The target is a SHOCT domain-containing protein from Mycobacterium decipiens, possibly a single domain of it, and the binder is a 63-residue minibinder.

Target sequence: MLRPDERVIAATQTRRVQGRNNDWGVLIVSDQRLLFVHARGFTTATEQILLTNISGLVQRTTWGQGTIEVTGAGGITTDFHQIKPTRVAPIIAAIQSDLARLSAATTLHAPPSQADEIRKLADLRDSGILTEEEFSAKKRQILGL

Starting binder: ELRFDPDTLQELLEDLNDSDDPDGWSRSKRQRLFPAIAAIARTLNGATIDFDLEGGRFIVRRA

Predicted complex (target, then binder):
Amino acid sequence: MLRPDERVIAATQTRRVQGRNNDWGVLIVSDQRLLFVHARGFTTATEQILLTNISGLVQRTTWGQGTIEVTGAGGITTDFHQIKPTRVAPIIAAIQSDLARLSAATTLHAPPSQADEIRKLADLRDSGILTEEEFSAKKRQILGL
Amino acid sequence: ELRFDPDTLQELLEDLNDSDDPDGWSRSKRQRLFPAIAAIARTLNGATIDFDLEGGRFIVRRA
């Protein structure tokens, strides 16, 4: 999917810890996803965490430095350490805003109601595609009768 | 392609450039990260991010 108007909401430098991997870079929160941009050796990498995969988000301060822990698919956690304390709240707020926006969008794309499905069936009957018996049988299936 | 609003970009670059910040980045780390940041970041008005080798700092350059 193309993302021509993806906008950055917040960004911070951080040290990411994921299992045995420890990388410094920039955590970026866009209006669509989380990205971590880092350098390792002579290469650079961009990794993403899809918002739909986030099941947990925890913030804490240790030794005067901020930490954000993201729990994703399969319970896998990724820790973002050494965040400047003043940057923690903006990052958390940006992630929470994205999660709230995603939840609202999911509601707008909810499956059609039973009434909507029956209306579609009635339209098919009226156009001659379904007989009255076929319509009635499918209507009973949708209603659980 | 990511689009930064100018205030967000300025905050990030100030943090990255702040050599006196205890959580700041060394000059070497900034220089190594520059290609990745430059490759993915644009401002809303088309300016670009560059790296001043003499100063060891990120800068914004207008096209």
């Amino acid at each position: 999917m193309l993302r021509p108007d993806e906008r950055v909401i917040a960004a911070t430098q951080t040290r990411r810890v994921q299992g045995r991997n420890n990388d410094w870079g920039v955590l970026i929160v866009s209006d669509q996803r989380l990205l971590f941009v880092h350098a390792r050796g002579f290469t650079t990498a961009t990794e993403q965490i899809l918002l739909t995969n986030i099941s947990g988000l925890v913030q804490r301060t240790t030794w005067g430095q901020g930490t954000i822990e993201v729990t994703g698919a399969g319970g896998i956690t990724t820790d973002f350490h050494q965040i400047k304390p003043t940057r923690v709240a903006p990052i958390i707020a940006a992630i929470q805003s994205d999660l709230a926006r995603l939840s609202a969008a999911t509601t707008l794309h909810a499956p059609p109601s039973q009434a909507d499905e029956i209306r579609k069936l009635a339209d098919l009957r009226d156009s001659g595609i379904l007989t009255e018996e076929e319509f009635s049988a499918k209507k009973r299936q949708i209603l659980g009768l | 392609e990511l689009r930064f609003d100018p205030d967000t970009l300025q905050e990030l670059l100030e943090d990255l450039n702040d050599s006196d910040d205890p959580d700041g980045w060394s000059r070497s780390k900034r220089q190594r990260l520059f290609p990745a940041i430059a490759a993915i970041a644009r401002t809303l008005n088309g300016a670009t991010i560059d790296f001043d080798l003499e100063g060891g700092r990120f800068i914004v350059r207008r096209a």

The site consists mostly of target strands, including I9 to R15, W24 to V26 and V37 to A39, along with loop residues such as E6, V8 and K84 and the helical R87. All structures and outcomes here come from prediction, not from laboratory measurement. Each mutant is compared with the reference, the best design so far, which is initially the starting binder.

## Mutant 1: L12E, L16F

With L12E and L16F in the first helix, the modelled interaction gets much weaker. Binder L12 originally rests against target A11, T12 and V26, and L16 against Q13. The mutant cannot be placed reliably. A charge on that largely nonpolar patch is a plausible cost, though the bulkier phenylalanine may contribute.

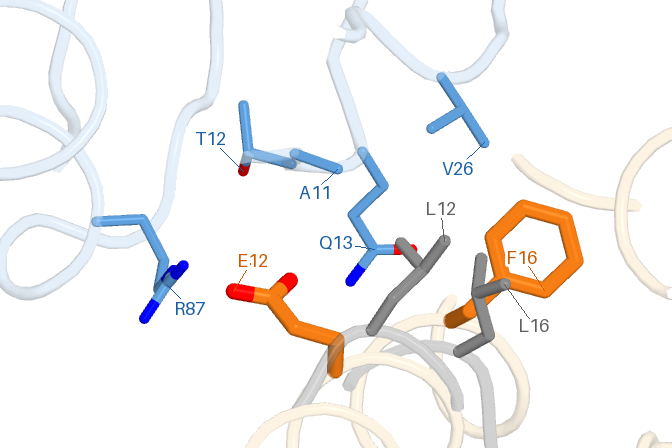
L12E and L16F near target A11, T12, Q13 and V26, with old side chains gray, new ones orange and target residues blue. Dashes in these pictures mark polar contacts in a single prediction; a bond that most other predictions lack is treated as absent in the text.

## Mutant 2: F4R, R32K, A36E

The combination of F4R, R32K and A36E is computed to be unfavorable. In the reference, binder F4 touches target V8, A36 touches T44, and R32 only grazes the surface. No dependable pose emerges. Two swaps put charges in place of nonpolar contacts, which seems more disruptive than exchanging arginine for lysine.

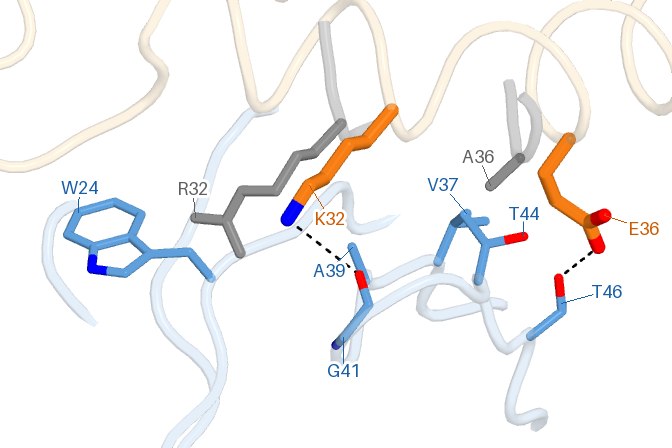
R32K and A36E near target W24, V37, A39 and T44.

## Mutant 3: R3H, F4V

R3H with F4V is far inferior by the score. Binder R3, in the N-terminal loop, forms backbone hydrogen bonds with target E6 and V8, while F4 lies against V8. Histidine could make the same bonds, and valine offers less surface than phenylalanine, but the mutant's pose is too uncertain to show what changes.

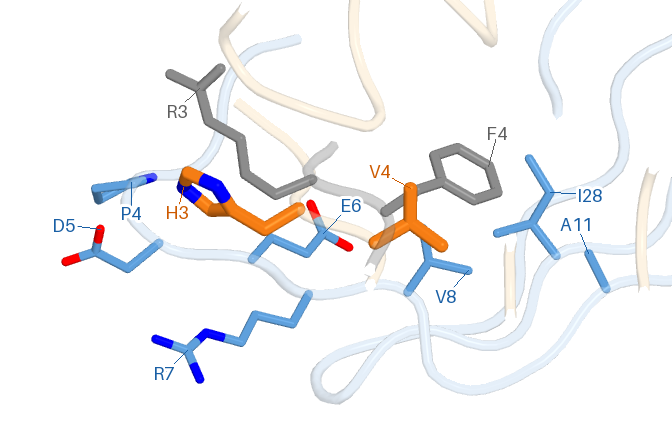
R3H and F4V near target E6, R7 and V8.

## Mutant 4: F4L, S19I, I40V

F4L, S19I and I40V together make the modelled interaction stronger, and this mutant becomes the reference. The binder shifts on the target. In its second helix, V40 meets target V26, I28 and V37, where isoleucine met only V37, so the shorter side chain may let the helix settle better. Binder E11 also gains a salt bridge to target R87. Binder L4 merely brushes target R7, and position 19 has no lasting contact before or after.

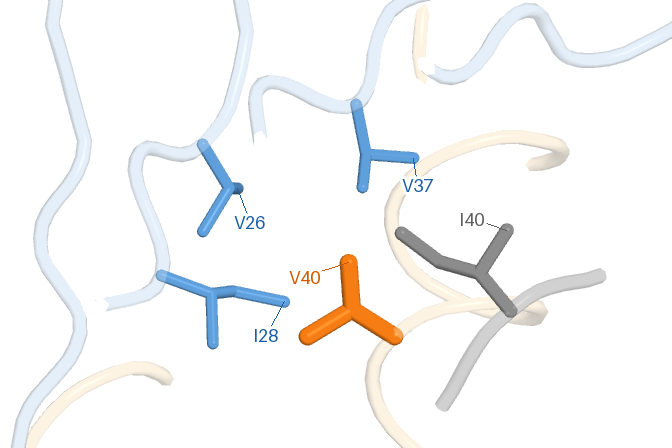
I40V beside target V26, I28 and V37, with the old binder laid onto the new pose.

## Mutant 5: L12Y, D15E

Combining L12Y and D15E is computed to be highly unfavorable. In the reference, binder L12 contacts target T12 and V26, while D15 touches K84 and forms a salt bridge with R87. The mutant has no trustworthy placement. Both replacements are longer and may not fit this face of the first helix, even though glutamate keeps the charge.

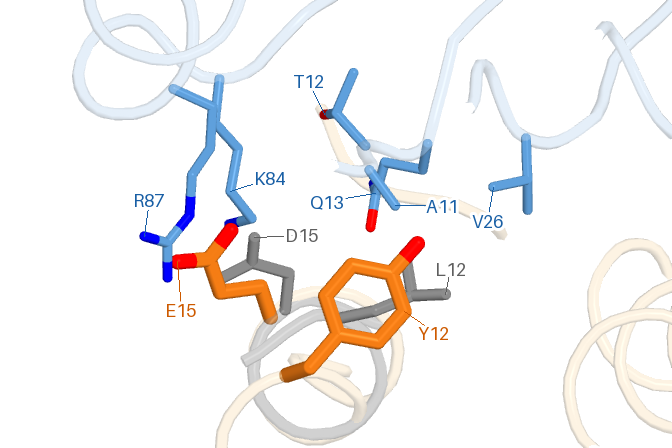
L12Y and D15E near target T12, V26, K84 and R87, with the mutant laid onto the earlier pose.

## Mutant 6: W25R, V40Y

After W25R and V40Y, the modelled interaction is far weaker. Binder W25, in a loop, covers target Q13, W24 and G25, and V40 sits among V26, I28 and V37. The pose becomes uncertain. Losing the broad tryptophan ring could explain this, as could crowding a tyrosine into the valine's space.

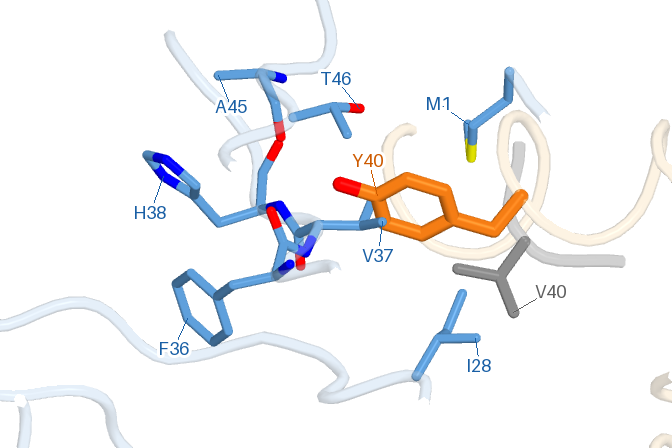
V40Y near target I28, F36 and V37, with the mutant laid onto the earlier pose.

## Mutant 7: T8M, F51V

The mutant carrying T8M and F51V is greatly inferior by the score. In the binder's first helix, M8 lies along target V8, I9 and A10, where threonine touched A10 and A11. Elsewhere, binder W25 loses target G25, and A36 loses V37. Binder position 51 has no steady target contact with either residue, so any harm from F51V is probably indirect, perhaps through the binder's own packing.

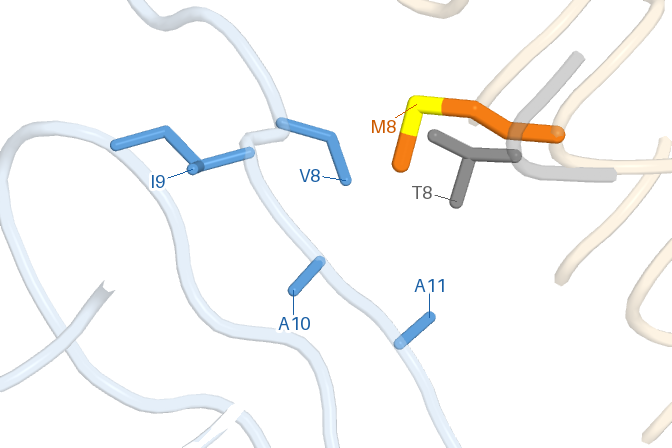
T8M beside target V8, I9, A10 and A11.

## Mutant 8: L4V, L12V, A39Y

L4V, L12V and A39Y weaken the modelled interaction sharply. Beforehand, binder L4 grazes target R7, L12 contacts T12 and V26, and A39 sits against T44. No reliable pose remains. Valine may fit position 12 less well than leucine, or tyrosine may be too large beside target T44.

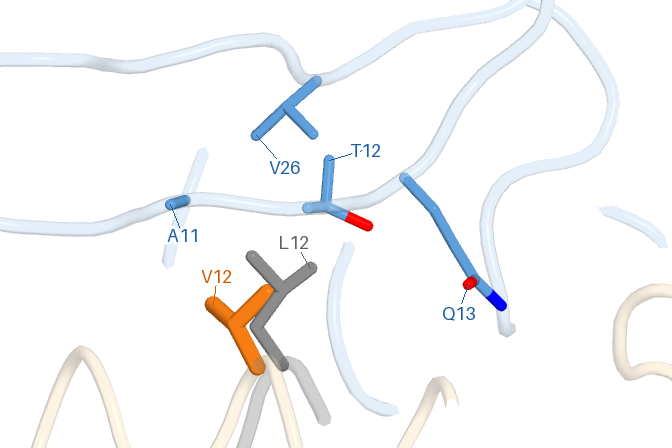
L12V near target A11, T12, Q13 and V26.

## Mutant 9: K29D, L44F

K29D with L44F, both in the second helix, is computed to be highly favorable and becomes the reference. Binder D29 keeps the lysine's contact with target W24 and adds a hydrogen bond, as suits a carboxylate beside a tryptophan. Binder F44 rests on target I28, whereas leucine touched V8. The pose moves, and binder E1 gains a backbone hydrogen bond with target E6. Either swap, or both, may be responsible.

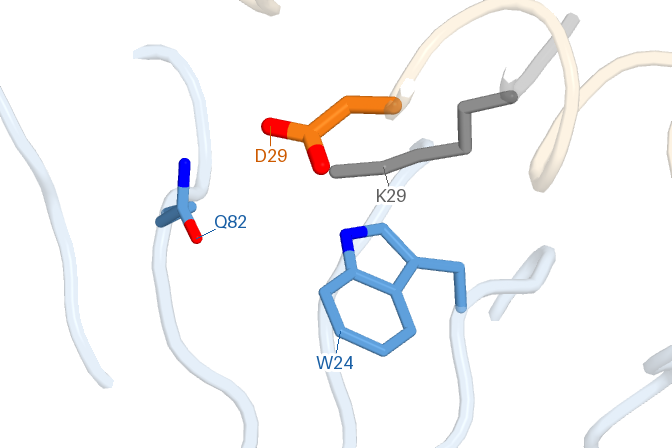
K29D beside target W24 and Q82.

## Mutant 10: L33Y, P35R

By the score, L33Y with P35R is far inferior. In the second helix, binder L33 contacts target Q13, W24 and G25, but tyrosine keeps only Q13. Binder P35 rests on target A39, which arginine hardly reaches. Binder E1 and R3 also lose their backbone bonds to target E6, suggesting that the larger side chains unsettle the wider interface.

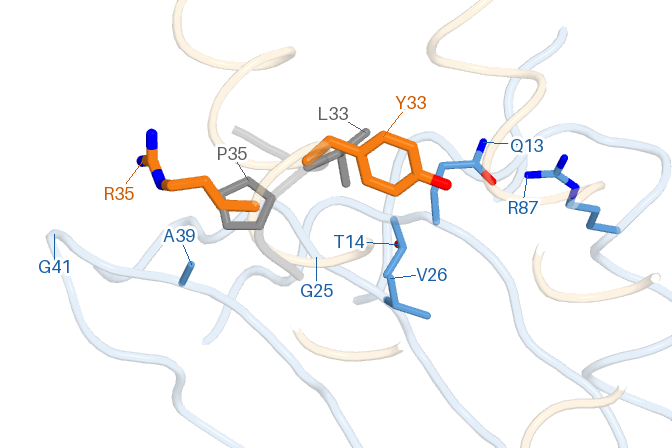
L33Y and P35R near target Q13, G25, A39 and G41.

## Mutant 11: L12W, D15E

L12W and D15E leave the modelled interaction much weaker. Binder L12 touches target A11, T12 and V26 and hydrogen-bonds through the backbone to Q13, while tryptophan retains only V26. Binder E15 preserves the salt bridges to target K84 and R87, although E11 loses its bridge to R87. Poor fit of the large ring is the likelier cause.

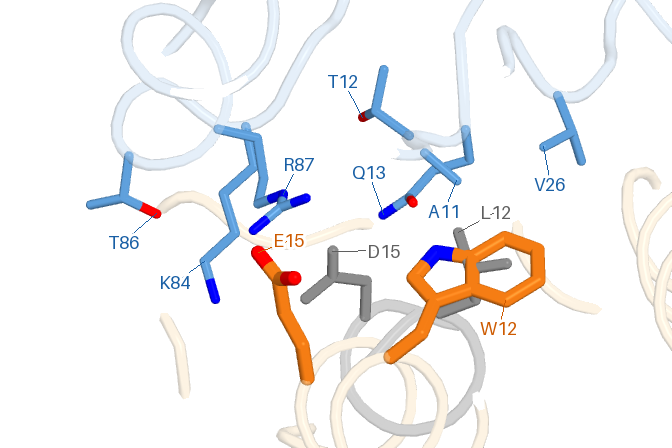
L12W and D15E near target A11, T12, V26, K84 and R87.

## Mutant 12: E1S, T8M

E1S plus T8M is superior by the score and becomes the reference. Binder S1 keeps the backbone bond to target E6 while removing a negative charge near target D5 and E6. Binder M8 extends along target V8, I9 and A10, where threonine only skimmed V8 and A11. That added nonpolar contact may help. T8M also appears in mutant 7, so its partner swap or the surrounding design evidently matters.

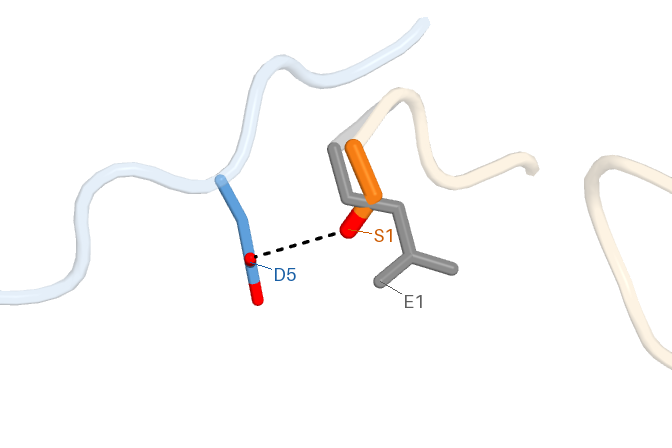
E1S near target D5.

## Mutant 13: R3H, A36T

R3H and A36T are computed to be very unfavorable together. Binder H3 retains the backbone bonds to target E6 and V8 and relieves a close approach of like charges with R7. Binder T36 keeps target V37 and hydrogen-bonds to the backbone of A39, but gives up alanine's contact with H38. Binder D29 also loses a hydrogen bond to target Q82. The branched threonine may displace the helix, though R3H could share the cost.

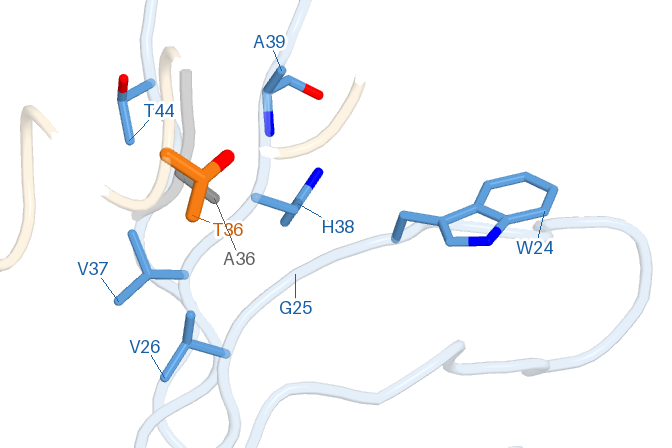
A36T near target V37, H38 and A39.

## Mutant 14: L2I, L33Y

The modelled interaction weakens greatly with L2I and L33Y. Binder I2 still touches target E6 and V8 but trades R7 for S30, and neighboring S1 loses its backbone bond to E6. Binder Y33 meets target Q13 and W24 instead of G25. Branching at position 2 may disturb the backbone pairing, or the tyrosine may do so from a distance.

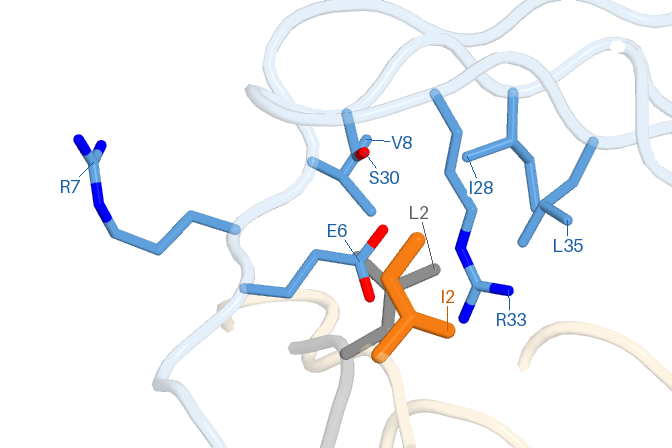
L2I near target E6, R7, V8 and S30.

## Mutant 15: L12I, L33Y, I37L

L12I, L33Y and I37L yield a mutant that is far inferior by the score. Binder I12 keeps target A11 and T12, and position 37 still only grazes V26. Binder Y33 expands from target G25 to Q13, T14 and W24, hydrogen-bonding to the backbone of T14 and R15. However, binder S1 and R3 lose their backbone bonds to the target, a loss that may outweigh the local gain.

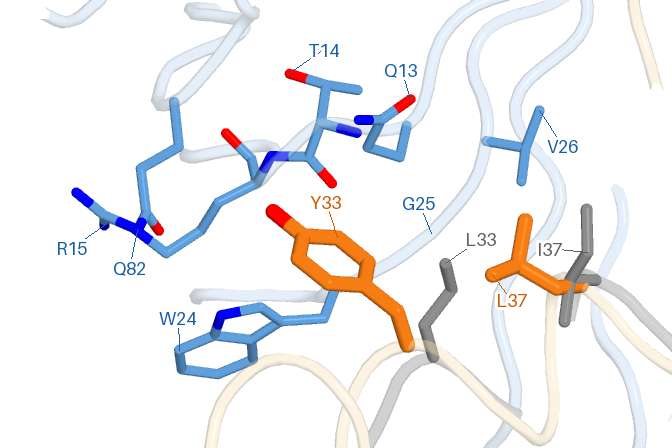
L33Y and I37L near target Q13, T14, R15, W24, G25 and V26.

## Mutant 16: R3H, E11M, L33Y

The set R3H, E11M and L33Y is computed to be unfavorable. Binder H3 keeps its backbone bonds and touches target D5, while M11 lies against R87 without glutamate's backbone hydrogen bond. Binder Y33 leaves target G25 for Q13, T14 and W24, and hydrogen-bonds to Q82 and the R15 backbone. Binder D15 loses its salt bridge to target K84, although D21 gains one. These exchanges do not clearly explain the decline.

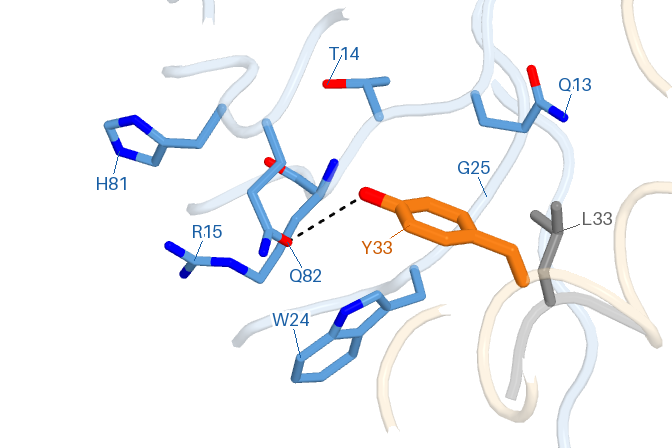
L33Y near target Q13, T14, R15, W24 and Q82.

## What this target wants

The best design is mutant 12, carrying E1S, F4L, T8M, S19I, K29D, I40V and L44F. Its interface is confidently predicted, and its modelled interaction is much stronger than the starting binder's.

Final binder: SLRLDPDMLQELLEDLNDIDDPDGWSRSDRQRLFPAIAAVARTFNGATIDFDLEGGRFIVRRA

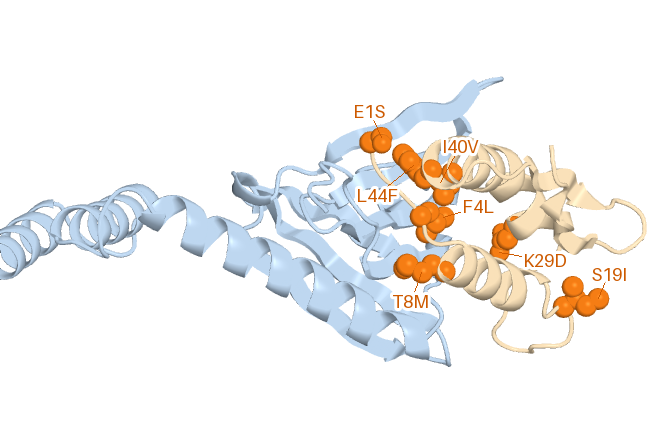
The final complex, with the target pale blue, the binder pale orange and side chains that differ from the start as orange spheres.

The predictions favor a binder whose first residues pair through the backbone with target E6 and V8. Along the first helix, they favor methionine at 8 against target V8 to A10, leucine at 12 against A11 and T12, and aspartate at 15 facing K84 and R87. Binder W25 and D29 supply an aromatic ring and a hydrogen-bond acceptor beside target W24 and Q82. Further along the second helix, the preferred residues are nonpolar: leucine at 33 on target G25, small alanines at 36 and 39 near V37 and T44, valine at 40 among V26, I28 and V37, and phenylalanine at 44 on I28.

The predictions argue against replacing binder L12, enlarging positions 36, 39 or 40, and introducing R3H, D15E or L33Y, even where tyrosine adds hydrogen bonds. Because every mutant combines swaps, these preferences are inferences from patterns, not isolated effects.